Q: What chemical problem does this site on the archaeal coenzyme PQQ synthesis protein D pose for a nanobody?

A: The site spans strands, loops and helices, with greasy side chains lying among polar and charged ones. A binder has to cover the former while leaving the latter with water or a suitable partner.

Q: Here is the target, possibly one domain of the protein: MGEEKRLSKRGWVTQSPEGDLLLVNDKGTAYKVSESVVAVWNIFEDKTVEEVVNEIASQVDVDINELREVVKQLTSQLQEAELLA

And here is the starting nanobody: EVQLVESGGGLVQPGGSLRLSCAASGFTFSSYYMSWVRQAPGKGLEWIGRIDTGGGTIYNPSLESLVTISRDNSKNTLYLQMNSLRAEDTATYYCARLKEVESGFFEYHKPDVWGQGTTVTVSS

Predicted structure:
Amino acid sequence: MGEEKRLSKRGWVTQSPEGDLLLVNDKGTAYKVSESVVAVWNIFEDKTVEEVVNEIASQVDVDINELREVVKQLTSQLQEAELLA
Amino acid sequence: EVQLVESGGGLVQPGGSLRLSCAASGFTFSSYYMSWVRQAPGKGLEWIGRIDTGGGTIYNPSLESLVTISRDNSKNTLYLQMNSLRAEDTATYYCARLKEVESGFFEYHKPDVWGQGTTVTVSS
Repeated sequence: MGEEKRLSKRGWVTQSPEGDLLLVNDKGTAYKVSESVVAVWNIFEDKTVEEVVNEIASQVDVDINELREVVKQLTSQLQEAELLA
Repeated sequence: EVQLVESGGGLVQPGGSLRLSCAASGFTFSSYYMSWVRQAPGKGLEWIGRIDTGGGTIYNPSLESLVTISRDNSKNTLYLQMNSLRAEDTATYYCARLKEVESGFFEYHKPDVWGQGTTVTVSS
């Protein structure tokens, strides 16, 4: 494959009045997300999916192939939500 | 028929304040999250903030100190208070009803009904 697309987080993180974690895109759609989603989103600062997978795998003892699949799916959804670009 | 009708727009001098209203009808207003959005001439939509059913709010950080969103469920009315208005606040202001959506890793609220908008012009 050619060079993987490099992605950076867009939008911002905030909390609802009830304390839920929200990622808000530039259009104002607020997505209720887990702490894990925010953590992955924060890693995306001019990075490819593989760089993010490798960074997470360096810190956690997991099957890298399962991690890659989860990160790919999450990345796709974050891009559709305009939280990565 | 579900309707949202904004009012309270008009001409205001720089430094002034203005309160916009959004009258809701045709649905159970108190059960829905609501939002304000604006569009300056020749620009895209800019989100102002969201209010939940109990009056809890979240705001666009760039506007948080300048605006207050409130609701009166007994009057089926959403409000936007704006202070210290400047020429850059010239825009059409829209209210929107938000629908709850759950999808994959996310739960969120997105607009499903829009008002027609009310125009605010800030000029000396």

How do they meet?

A: All structures and changes in binding here are computed, not measured. Numbering runs sequentially along each chain, without an antibody scheme. In the binder's CDR3 loop, Phe105 lies against the target's helices, Phe106 sits between helix and strand, and Glu107 and Tyr108 follow a strand. Ile58 in CDR2 and framework residues Trp47 and Pro61 cover more of the strands and loops. Each step is compared with the baseline, the best design so far.

Q: What does E107Y, in CDR3, do?

A: It is predicted to be very harmful. The binder's Glu107 rests against target Lys32, sharing a salt bridge and a backbone-to-backbone hydrogen bond. Tyrosine removes the charge and adds bulk, but the variant has no reliable placement to show which matters.

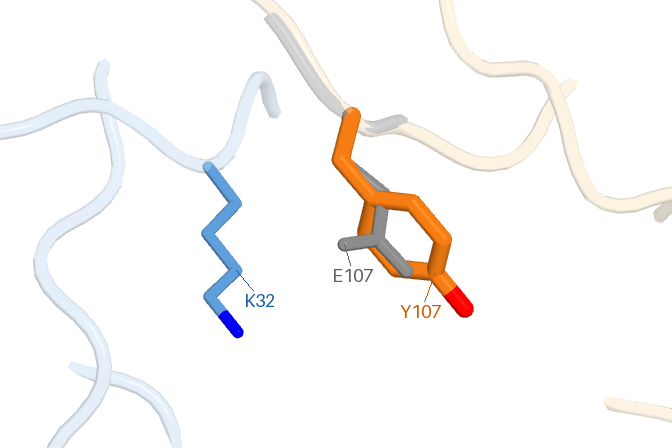
E107Y beside target Lys32, with the old side chain gray, the new one orange and the target blue. Here and below, any dashes link polar atoms that lie close in one sampled model; some don't hold up in repeat predictions, and the text doesn't count them.

Q: How about R50F+Y59W+E107Q, spanning CDR2 and CDR3?

A: Together they are predicted to be strongly harmful. In the baseline, Arg50 grazes target Ser16, Leu22 and Ala30, Tyr59 grazes target Trp12, and Glu107 holds the salt bridge. The variant cannot be positioned with confidence, and no single substitution can be blamed.

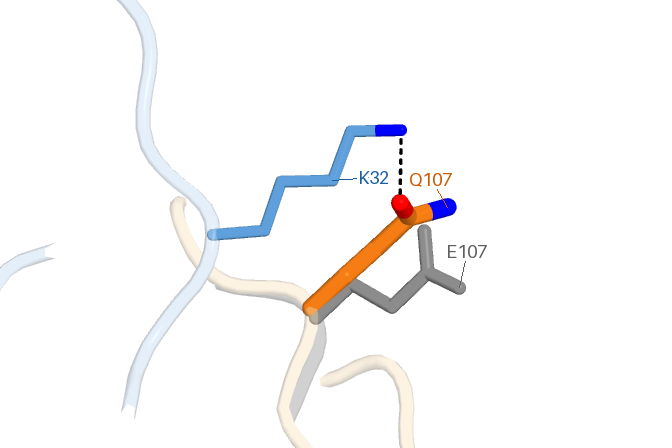
E107Q next to target Lys32.

Q: And I58R, in CDR2?

A: The prediction is severe harm. The binder's Ile58 leans on target Leu22, a hydrophobic pairing. A long, charged arginine probably suits that patch poorly, although no dependable structure emerges to confirm it.

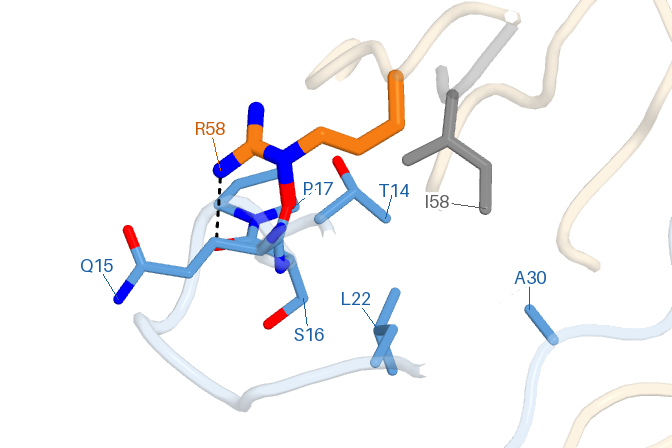
I58R among target Thr14, Gln15, Ser16, Pro17, Leu22 and Ala30.

Q: What happens with Y108L, in CDR3?

A: That is predicted to be very harmful. The binder's Tyr108 lies across target Thr29 and Tyr31, whereas the leucine variant has no trustworthy fit. Leucine is greasy but lacks the flat ring and hydroxyl, so greasiness alone seems insufficient.

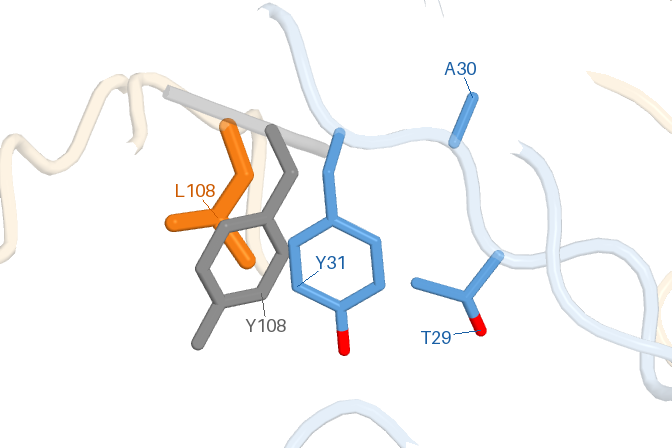
Y108L with target Thr29, Ala30 and Tyr31.

Q: What of S103T+G104Y+Y108I, all in CDR3?

A: This step is expected to be highly harmful. Ser103 and Gly104 only brush target Gln77, and both grow while position 108 loses the ring that meets target Tyr31. Crowding or lost packing could be responsible, but the new complex is too uncertain to say.

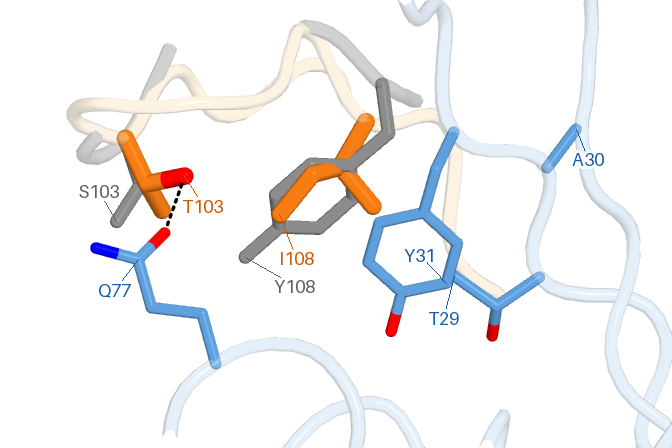
Y108I and S103T with target Thr29, Ala30, Tyr31 and Gln77.

Q: And G104H by itself?

A: It is predicted to be helpful and joins the baseline. Where glycine skims target Gln77, histidine skims both Gln73 and Gln77, plausible neighbours for a polar ring. Meanwhile, binder Phe105 loses target Val37 and binder Phe106 loses target Ala81, so the contacts do not really explain the gain.

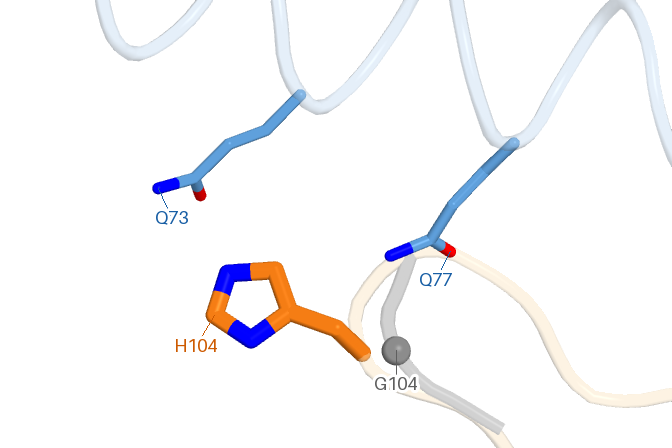
G104H beside target Gln73 and Gln77.

Q: What does E107A do to that baseline?

A: It comes out as very harmful in the prediction. Alanine keeps the backbone hydrogen bond and contact with target Lys32, but the salt bridge goes, and binder Ile58 parts from target Leu22. Backbone pairing alone seems inadequate without a polar side chain facing the lysine.

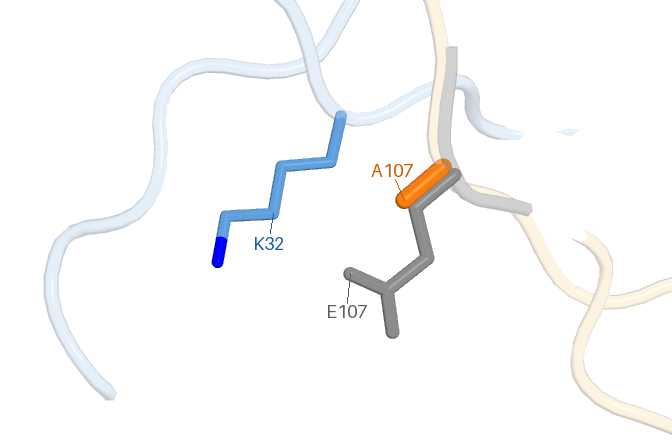
E107A next to target Lys32.

Q: How does R50W+F106H+E107W fare?

A: It is predicted to be strongly harmful, and the binder shifts. Trp50 gains packing with target Leu22, Val24 and Ala30 and a hydrogen bond to the Gly28 backbone. However, position 106 trades target Tyr31, Val33, Gln77 and Leu78 for Lys32 alone, which Trp107 hardly reaches. New contacts elsewhere apparently cannot repay the loss of CDR3's hydrophobic seat and strand pairing.

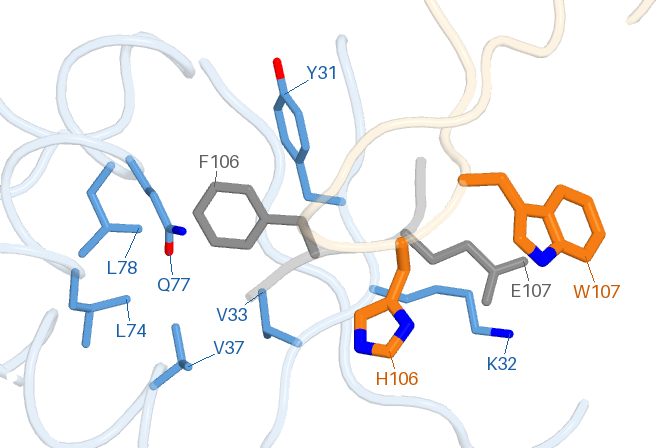
F106H and E107W with target Tyr31, Lys32, Val33, Val37, Leu74, Gln77 and Leu78.

Q: What about F105L?

A: The computed effect is very harmful. The binder's Phe105 sits against Gln73, Leu74 and Gln77 on a target helix, and the leucine variant finds no convincing arrangement. The smaller, branched side chain probably cannot cover the helix as the ring does.

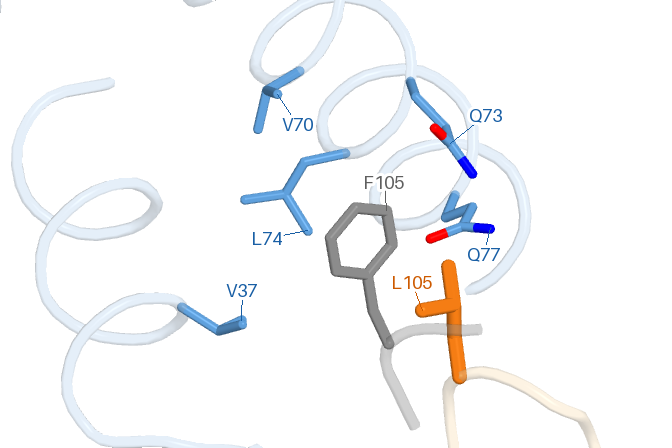
F105L with target Val37, Val70, Gln73, Leu74 and Gln77.

Q: And G56H+F105Y+Y108F?

A: This combination is predicted to be highly harmful. Both CDR3 rings keep their partners, and His56 in CDR2 firms up a faint contact with target Pro17. Binder Phe106 gains target Ala81, while Ile58 loses target Leu22. Adding one hydroxyl and removing another may be costly, but the contacts leave so large a drop unexplained.

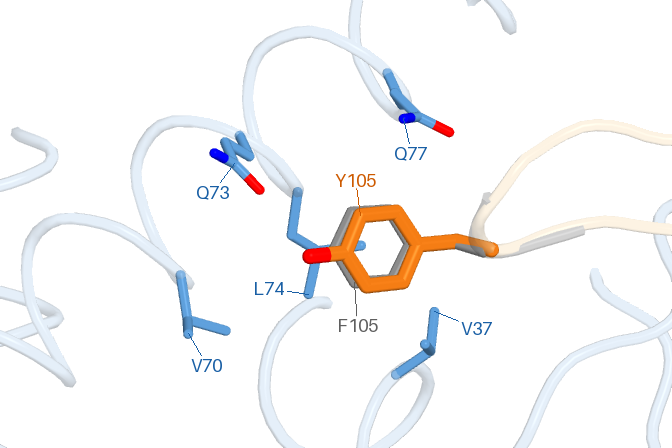
F105Y with target Val37, Val70, Gln73, Leu74 and Gln77.

Q: What comes of T57P+F106Y+Y108R?

A: Severe harm is predicted, with no reliable binding geometry. Thr57 only grazes target Pro17, but proline could constrain CDR2. Position 106 brings a hydroxyl toward the target's greasy Val33 and Leu78, and position 108 swaps a ring for a charge. Any of these could contribute.

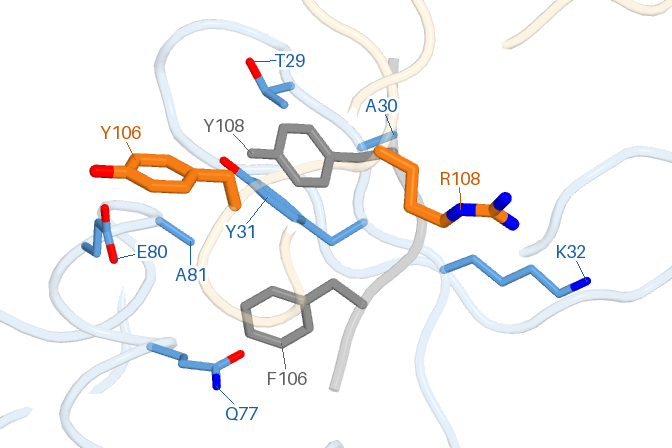
F106Y and Y108R, laid onto the earlier design's pose, with target Thr29, Ala30, Tyr31, Lys32, Gln77, Glu80 and Ala81.

Q: How about S103D+H104G+E107Y?

A: It is predicted to be very harmful, and the variant's placement is uncertain. It alters Ser103, which hydrogen-bonds to target Gln77 in this baseline, removes the histidine near that helix, and gives up the salt bridge to target Lys32. The result agrees with E107Y alone, without isolating it.

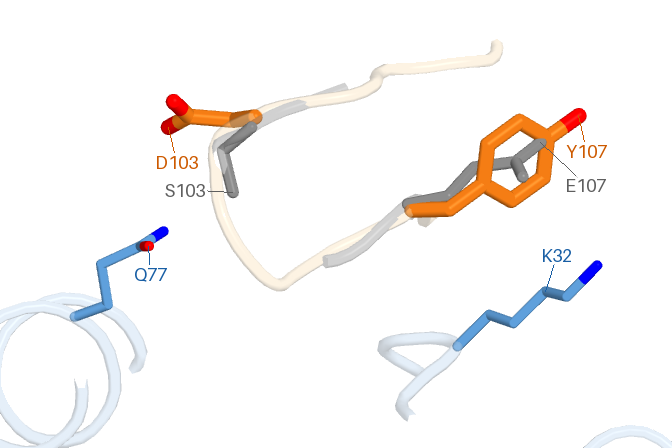
E107Y and S103D with target Lys32 and Gln77.

Q: What does Y108W do?

A: Tryptophan is predicted to be harmful, though not drastically. Like tyrosine, it covers target Thr29 and Tyr31, while binder Phe105 gains target Val37 and Phe106 gains target Leu74. Those contacts do not account for the decline, but its milder size compared with leucine suggests that a ring matters.

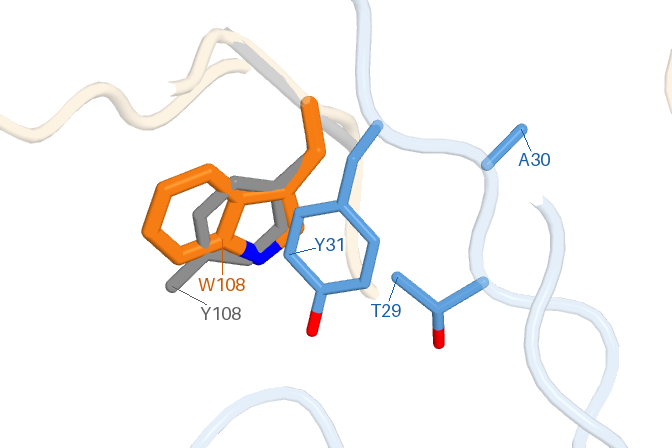
Y108W with target Thr29, Ala30 and Tyr31.

Q: And H104Q?

A: That is predicted to be harmless, with no real gain, so His104 stays. Glutamine turns light contacts with target Gln73 and Gln77 into hydrogen bonds. Such bonds may merely replace ones these groups would make with water.

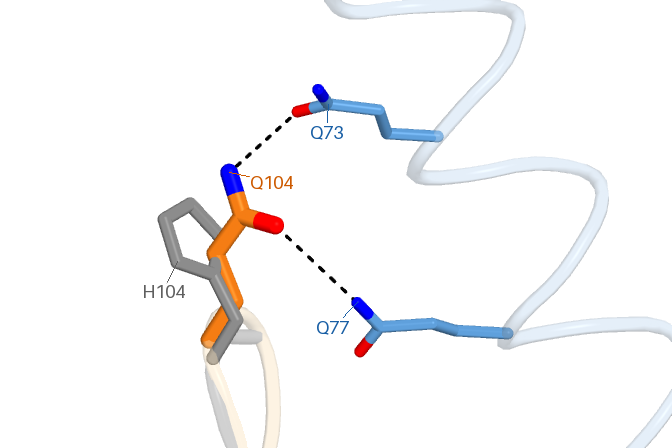
H104Q beside target Gln73 and Gln77.

Q: What about Y108V?

A: Valine is expected to be very harmful. It still meets target Tyr31 but no longer reaches Thr29. As with leucine, an aliphatic side chain seems a poor substitute for a broad ring on this strand.

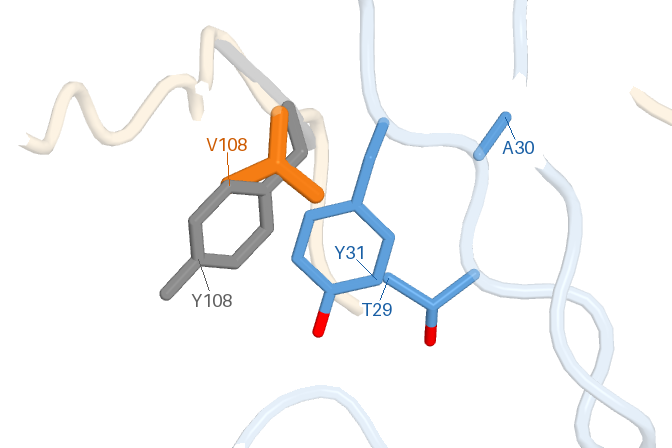
Y108V with target Thr29, Ala30 and Tyr31.

Q: How does R50E+G56W+E107Q turn out?

A: It is predicted to be helpful, and all three substitutions enter the baseline. Where Gly56 only brushes target Pro17, Trp56 spreads over Gln15, Ser16, Pro17 and Leu22. Gln107 keeps the backbone pairing with target Lys32 and replaces the salt bridge with a hydrogen bond. Glu50 grazes only target Ala30, whereas arginine also grazes Leu22.

Elsewhere, binder Ile58, Asn60 and Pro61 gain target Val24, Lys27 and Asp26, respectively, while Trp47 loses target Trp12, Val24 and Lys27. The surface that Trp56 covers is a plausible source of the gain, but the three effects cannot be separated. E107Q also appears in a harmful combination, so context matters.

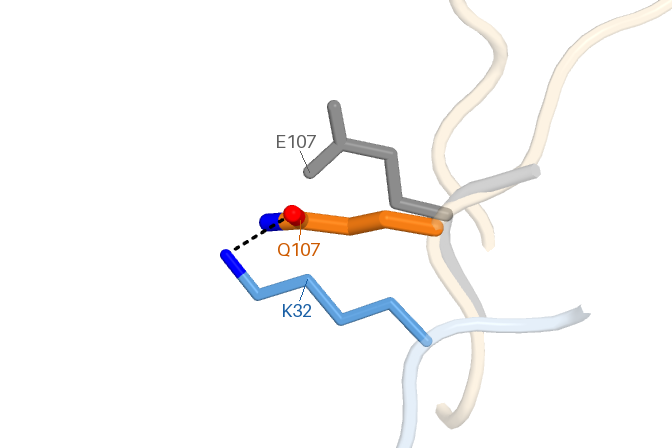
E107Q next to target Lys32.

Q: What does Y59N+F106N+Y108F do from there?

A: It is predicted to be strongly harmful, leaving no credible complex. Binder Tyr59 only skims target Trp12 and Gly28, and Tyr108 rests on target Tyr31, but Phe106 nestles among target Tyr31, Val33, Gln77, Leu78 and Ala81. Small, polar asparagine seems ill suited there, although the other substitutions may share the blame.

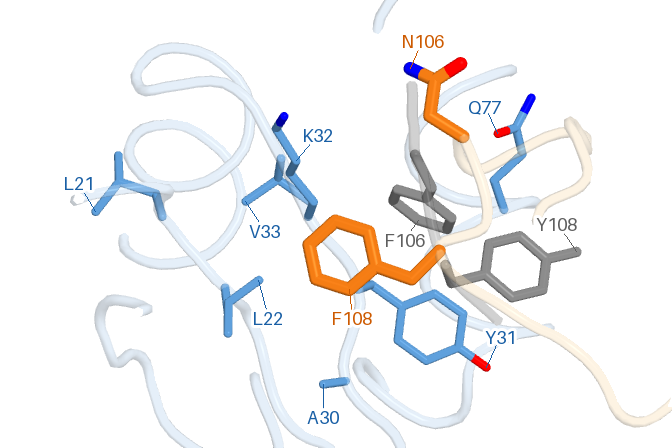
F106N and Y108F, laid onto the earlier design's pose, with target Leu21, Leu22, Ala30, Tyr31, Lys32, Val33 and Gln77.

Q: And Q107Y?

A: The prediction is severe harm. The binder's Gln107 hydrogen-bonds to target Lys32 through backbone and side chain, and the tyrosine variant cannot be placed reliably. No charge is lost this time, which suggests that the ring's bulk or shape is itself a problem.

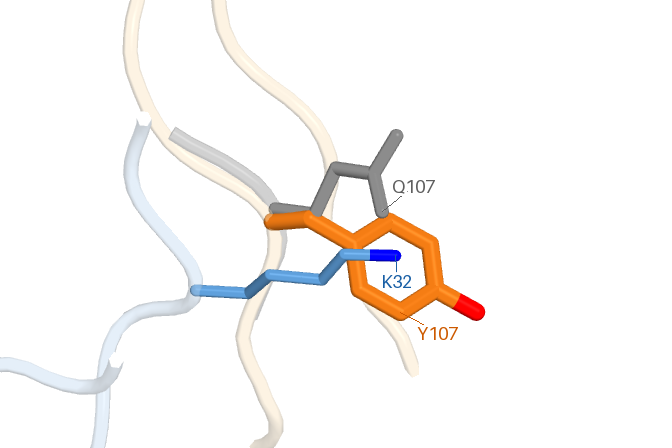
Q107Y next to target Lys32.

Q: What about F105M+F106L+Y108W?

A: These are predicted to be very harmful together. Met105 keeps target Leu74 and Gln77, adding a backbone hydrogen bond to the latter, but loses Val37, Val70 and Gln73. Leu106 keeps target Tyr31 and Gln77 but loses Val33, Leu78 and Ala81. Trp108 adds target Thr29, framework contacts rearrange, and Gln107 loses its side-chain bond to target Lys32. Thinner hydrophobic coverage is a likely cause.

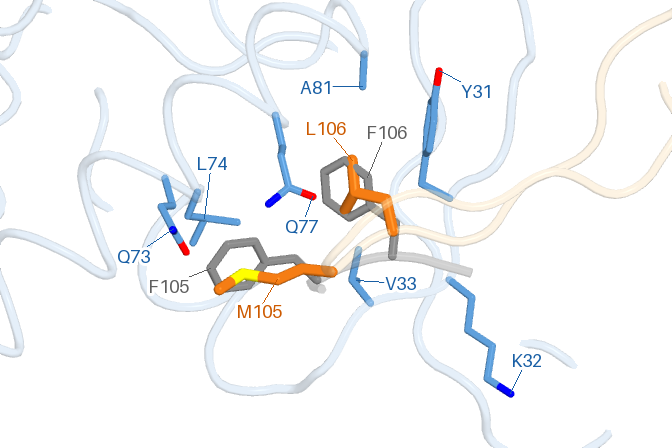
F106L and F105M with target Tyr31, Lys32, Val33, Gln73, Leu74, Gln77 and Ala81.

Q: Which design is best overall?

A: The one carrying R50E+G56W+G104H+E107Q is predicted to bind far better than the start, with moderate confidence in its interface. Its sequence is: EVQLVESGGGLVQPGGSLRLSCAASGFTFSSYYMSWVRQAPGKGLEWIGEIDTGGWTIYNPSLESLVTISRDNSKNTLYLQMNSLRAEDTATYYCARLKEVESHFFQYHKPDVWGQGTTVTVSS

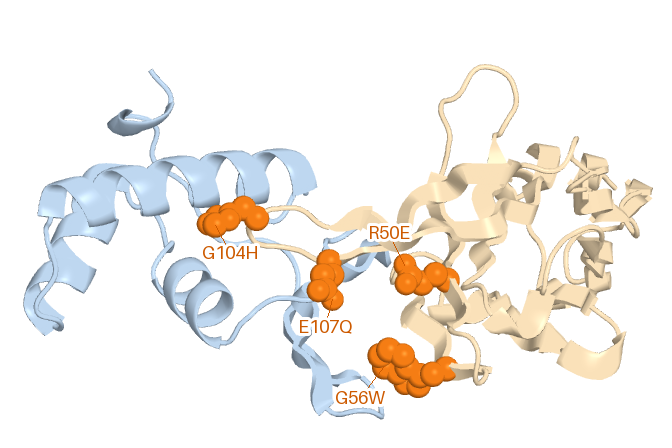
The whole final complex, with the target pale blue, the binder pale orange and side chains that differ from the start as orange spheres.

Q: So what does this target want from a binder?

A: The predictions favor an aromatic CDR3, with Phe105 against the target's helices, Phe106 between target Tyr31 and Leu78, and Tyr108 on target Tyr31. Single substitutions support the choices at 105 and 108, while the case for 106 rests on contacts and combinations. At binder position 107, they favor backbone pairing with target Lys32 plus a flexible polar side chain, either glutamate or, in suitable company, glutamine. Histidine or glutamine suits 104, beside the target's glutamines. In CDR2, they favor hydrophobic Ile58, and Trp56 over target Pro17 and Leu22 as part of a set with Glu50 and Gln107.

They disfavor aliphatic replacements for the contacting CDR3 rings, alanine or a bulky aromatic at 107, and arginine at 58. Extra contacts or hydrogen bonds do not by themselves ensure better predicted binding.